# Mutating a minibinder against the YcgL domain-containing protein MSP8886_02758

The target was the YcgL domain-containing protein MSP8886_02758 from Gammaproteobacteria.

Target sequence: MKQHLIVEVFRSSKKDGMYLYVEKRVGLKEIPEDLMTRFGSGISAMTMLLTKESKLARANAESVIKDIKEKGFYLQLPPAKEDYLLDLYKTPTEAVY

Starting binder: SEELEELSEEEMLRVNKIFIRLLAKKLPRGEKDALFAELLADPRLRRYAKFIFAQYGEEKQRKIAREFLRRARKVEQ

Every structure and binding effect described here was computed rather than measured.

## Y48F, Q55F and G57D

Mutating the starting binder with Y48F, Q55F and G57D was predicted to weaken binding greatly, and no reliable complex emerged. The phenylalanines removed the groups through which Y48 had hydrogen-bonded to the backbone of target L49, and Q55 to target Q76. Aspartate added charge where glycine had grazed target A57. The start remained the running best.

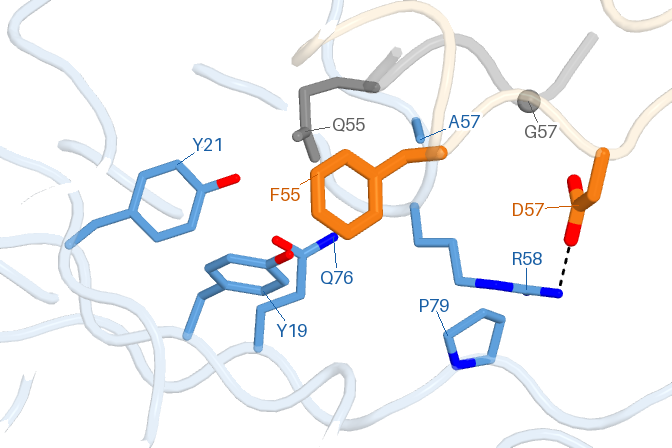
Q55F and G57D (old side chains gray, new orange) with target Y19, Y21, A57, R58, Q76 and P79 (blue). These views use one predicted model apiece and draw its polar contacts as dashes; the text follows the consensus of the predictions, so the two can differ.

## R47H, I52L and Y56R

With R47H, I52L and Y56R, the modelled interaction got stronger, giving a new running best. Histidine kept arginine's contact with target M46, leucine made less contact with target M48, and position 56 traded target K55 for P79. Binder E9 reached target L49, while Q55 lost its backbone hydrogen bond to target A57. These mixed changes did not clearly explain the gain.

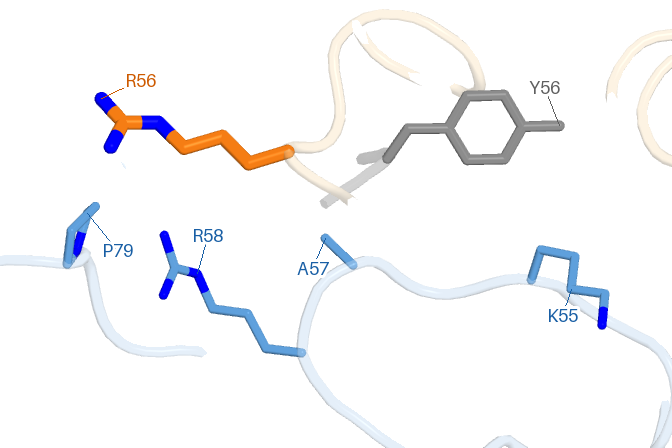
Y56R with target K55, A57, R58 and P79.

## F51L

F51L alone was computed to be highly unfavorable. The binder's phenylalanine had rested against target V9 and M46, and the leucine variant could not be placed reliably. Since leucine is also hydrophobic, this patch probably needed the ring's size or flat shape.

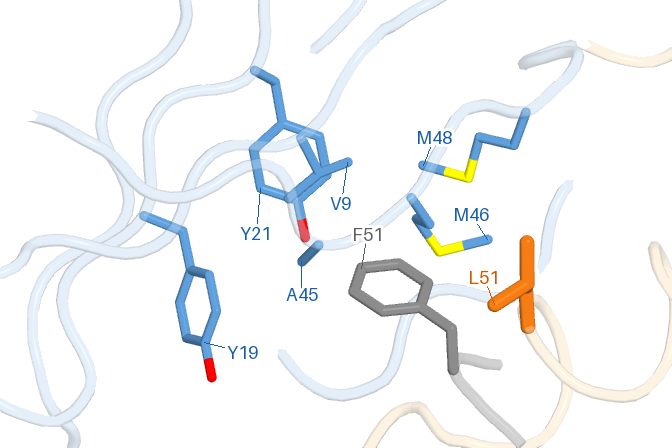
F51L with target V9, Y19, Y21, A45, M46 and M48.

## L13H, L23M and F51T

Predicted binding was much weaker with L13H, L23M and F51T, and the binder's position became uncertain. Its leucines had touched target L49 and K55, respectively. Small, polar threonine was a likely culprit, since it removed the same ring from target V9 and M46.

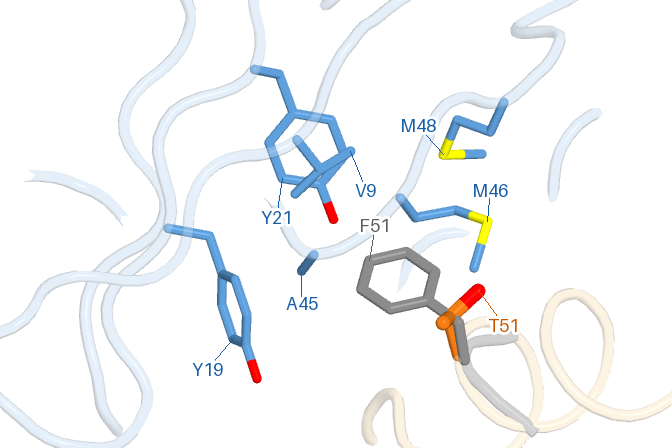
F51T, overlaid on the earlier pose, with target V9, Y19, Y21, A45, M46 and M48.

## N16V, F51I and R56W

Combining N16V, F51I and R56W was expected to hurt badly and gave no dependable structure. Besides the loss of the binder's F51 ring, valine could not supply asparagine's hydrogen bond to the backbone of target L49. Bulky tryptophan also replaced the arginine beside target P79.

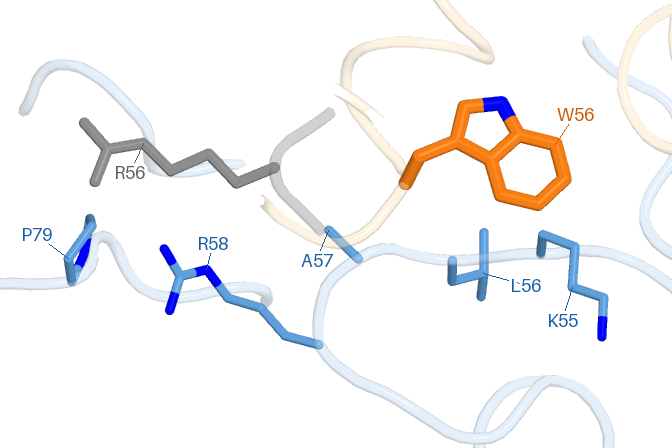
R56W, overlaid on the earlier pose, with target K55, L56, A57, R58 and P79.

## M12L

The single mutation M12L was predicted to weaken binding sharply. Binder M12 had lain against target M48 and L49, whereas leucine's contacts could not be established. A shorter, branched side chain may have been unable to follow the surface as flexible methionine did.

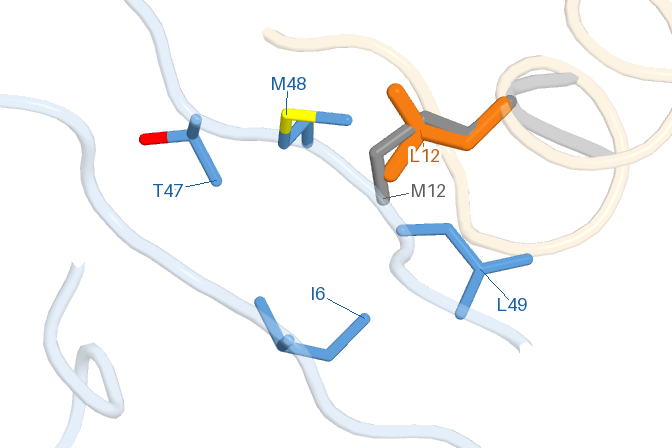
M12L, overlaid on the earlier pose, with target I6, T47, M48 and L49.

## E6R, N16E and Q55L

The modelled interaction got far weaker with E6R, N16E and Q55L, leaving the complex ill-defined. Arginine reversed the charge that had paired with target K24. Glutamate lacked the hydrogen-bond donor that asparagine could offer the backbone of target L49, and leucine could not hydrogen-bond to target Q76. Any of these could have mattered.

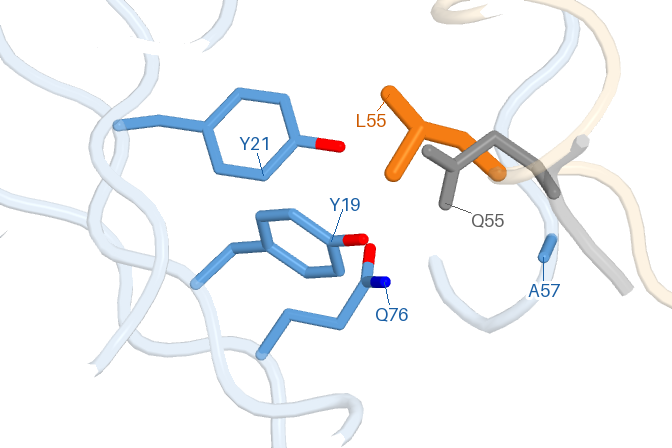
Q55L, overlaid on the earlier pose, with target Y19, Y21, A57 and Q76.

## M12L, N16Q and R56Y

Together, M12L, N16Q and R56Y were computed to be strongly unfavorable, with no trustworthy placement. Glutamine lengthened the amide side chain that had reached target L49, and tyrosine replaced the arginine at target P79. M12L could have accounted for the loss alone, and its companions did not rescue it.

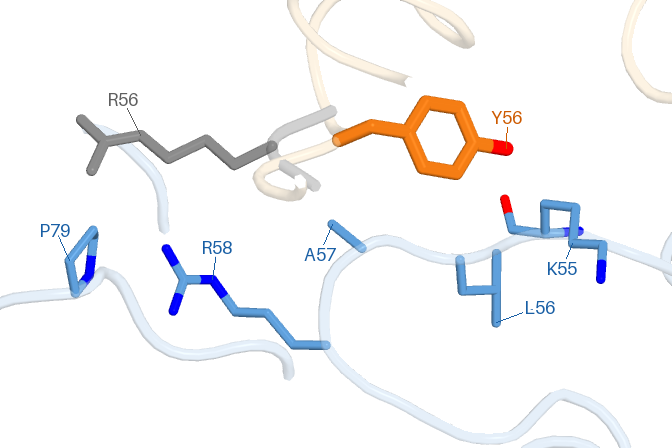
R56Y, overlaid on the earlier pose, with target K55, L56, A57, R58 and P79.

## G57E

G57E was predicted to strengthen binding and joined the running best. Where the binder's loop glycine had only brushed target A57, glutamate lay along target R58 and formed a salt bridge with it. The binder also shifted, bringing F51 against target Y19 and taking L23 off target K55. Both the charge pair and the new aromatic contact may have contributed.

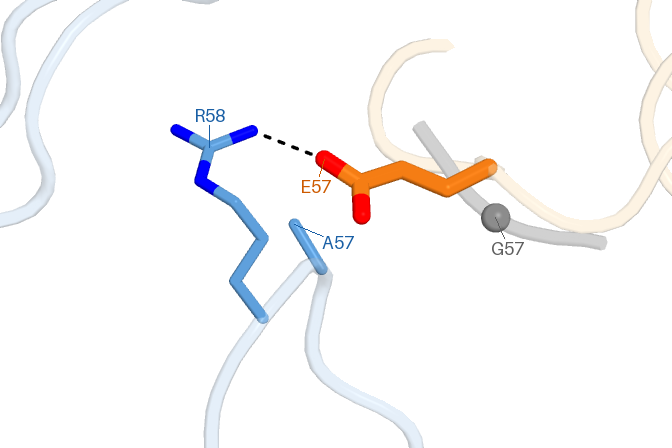
G57E with target A57 and R58, the old binder overlaid on the new pose.

## K50L

With K50L, predicted binding was much weaker and the bound arrangement uncertain. Binder K50 had leaned on target Y89. Lysine offers an aromatic ring both a long, flexible chain and a positive charge, and leucine may have fallen short on either.

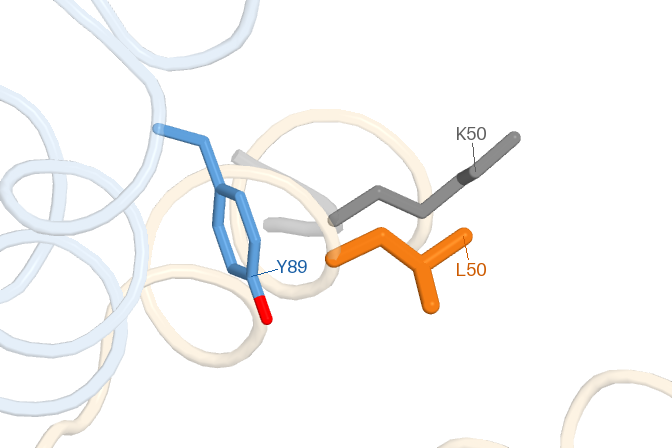
K50L with target Y89.

## H47A, Q55Y and L69E

H47A, Q55Y and L69E were expected to hurt greatly, and no convincing complex resulted. Alanine removed histidine's means of hydrogen-bonding to the backbone of target A45, while tyrosine replaced the amide bonded to target Q76. Glutamate put charge where leucine had met target L85 and L88, probably a poor match for that nonpolar surface.

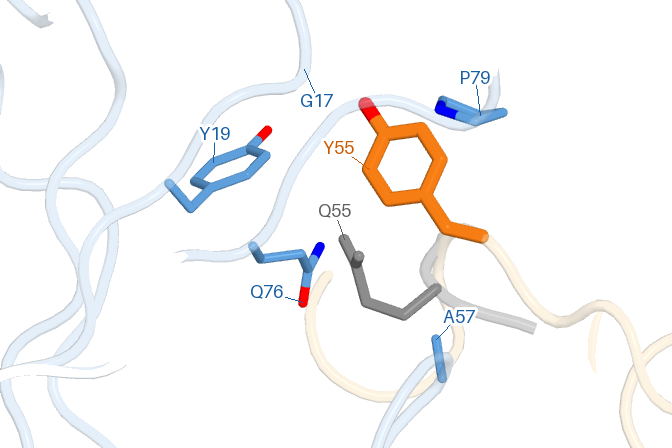
Q55Y with target G17, Y19, A57, Q76 and P79.

## I20M, K50Y and E57L

The variant carrying I20M, K50Y and E57L had far weaker predicted binding and no settled placement. It replaced the isoleucine against target E53, the lysine against target Y89 and the acid paired with target R58. Earlier single mutations made the latter two changes plausible causes.

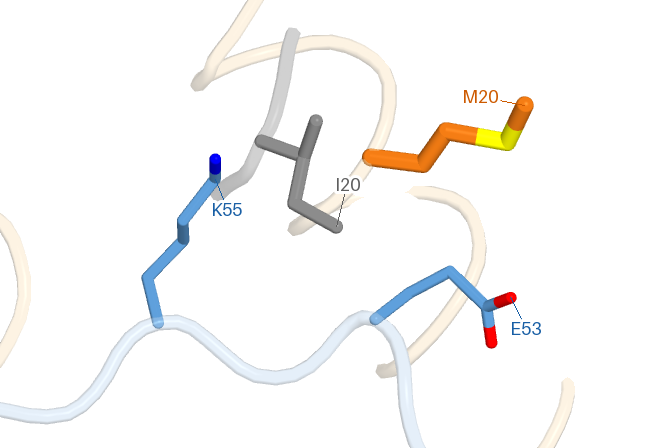
I20M, overlaid on the earlier pose, with target E53 and K55.

## E9Y, N16R and R66K

E9Y, N16R and R66K made the modelled interaction much weaker, and the new contacts were unresolved. Binder E9 had hydrogen-bonded to target H4, and N16 to the backbone of target L49, so larger replacements may have spoiled those geometries. Lysine also lacked the flat guanidinium group of the arginine beside target Y84.

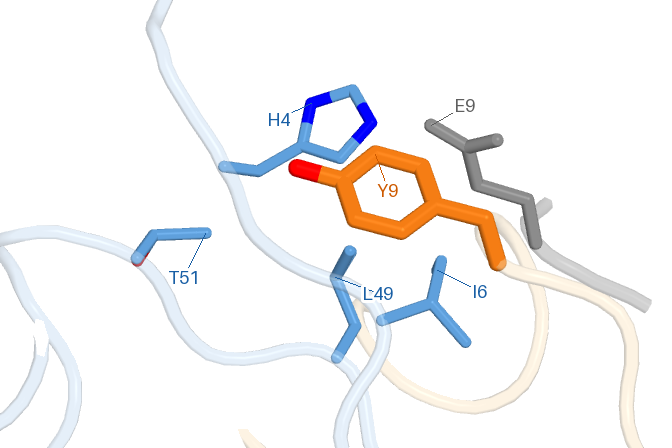
E9Y, overlaid on the earlier pose, with target H4, I6, L49 and T51.

## Y48F, A54S and E57Y

The combination of Y48F, A54S and E57Y was computed to be very unfavorable, without a reliable binding mode. It removed both the hydroxyl bonded to the backbone of target L49 and the charge facing target R58. Serine added polarity where alanine had touched target Y89. The effects could not be separated.

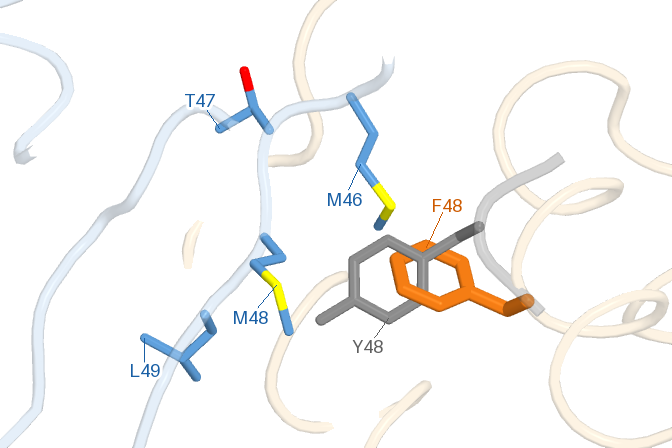
Y48F, overlaid on the earlier pose, with target M46, T47, M48 and L49.

## E10A, L13E and Q61D

E10A, L13E and Q61D were expected to help and were carried forward. Binder positions 10 and 61 made no persistent target contact before or after, while glutamate kept leucine's contact with target L49, presumably through its methylene groups. Binder I20 moved from target E53 to K55, and binder R73 gained hydrogen bonds to the backbone of target D87 and L88. The benefit may therefore have been indirect.

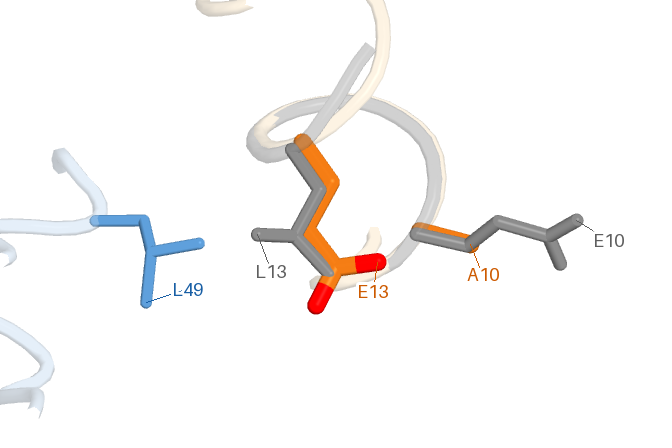
L13E and E10A with target L49.

## E13D, I20W and E57D

Predicted binding was far weaker with E13D, I20W and E57D. Binder D13 still touched target L49, D57 kept the salt bridge to target R58, and tryptophan spread from target K55 onto E53 and S54. However, the shorter D57 no longer nestled against target A57 and R58. Binder Q55 and R56 lost packing against target A57 and K55, and R73 lost its hydrogen bond to target D87. Shortened acids or the bulky ring may have disturbed the wider fit.

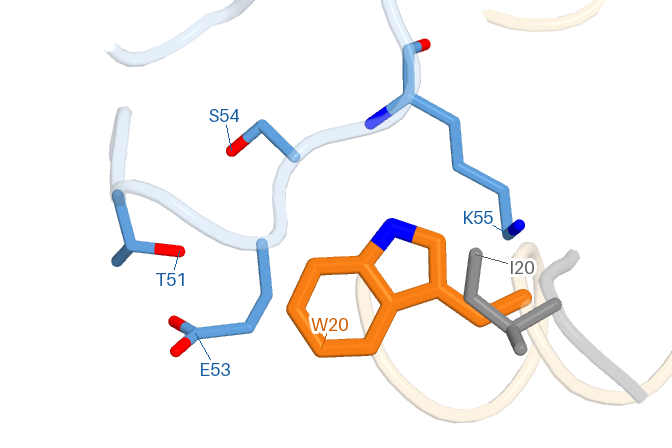
I20W with target T51, E53, S54 and K55.

## R47H, I52L, Y56R, G57E, E10A, L13E and Q61D together

The overall best design carried these seven mutations, and its predicted binding was much stronger than the start's, with a confidently modelled interface.

Final binder: SEELEELSEAEMERVNKIFIRLLAKKLPRGEKDALFAELLADPRLRHYAKFLFAQREEEKDRKIAREFLRRARKVEQ

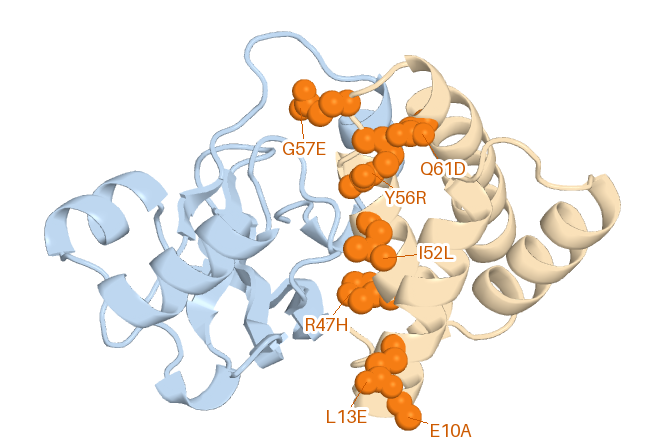
The final complex, with the target pale blue, the binder pale orange and side chains that differ from the start as orange spheres.

## What the predictions favored

Single mutations gave the clearest lessons. The predictions favored an aromatic ring at binder position 51, against target V9, Y19, Y21, M46 and Y89. They also favored flexible methionine at 12, against target T47 to L49, lysine at 50 beside target Y89, and glutamate at 57, long enough both to lie along target R58 and to pair with its charge.

Other preferences were less certain, because the positions changed only in combination or not at all. Binder N16, H47 and Y48 hydrogen-bonded to a target strand's backbone, while polar E6, E9 and Q55 engaged target K24, H4 and Q76. Nonpolar binder A65 and L69 covered the target's L85 and L88 patch, and binder R62, R66, R70 and R73 lined the target segment from D83 to L88.

The predictions argued against leucine at binder positions 12, 50 and 51 and, more tentatively, against removing those hydrogen-bonding groups or placing charge at 69. On this target, even swapping one hydrophobic side chain for another could greatly weaken predicted binding.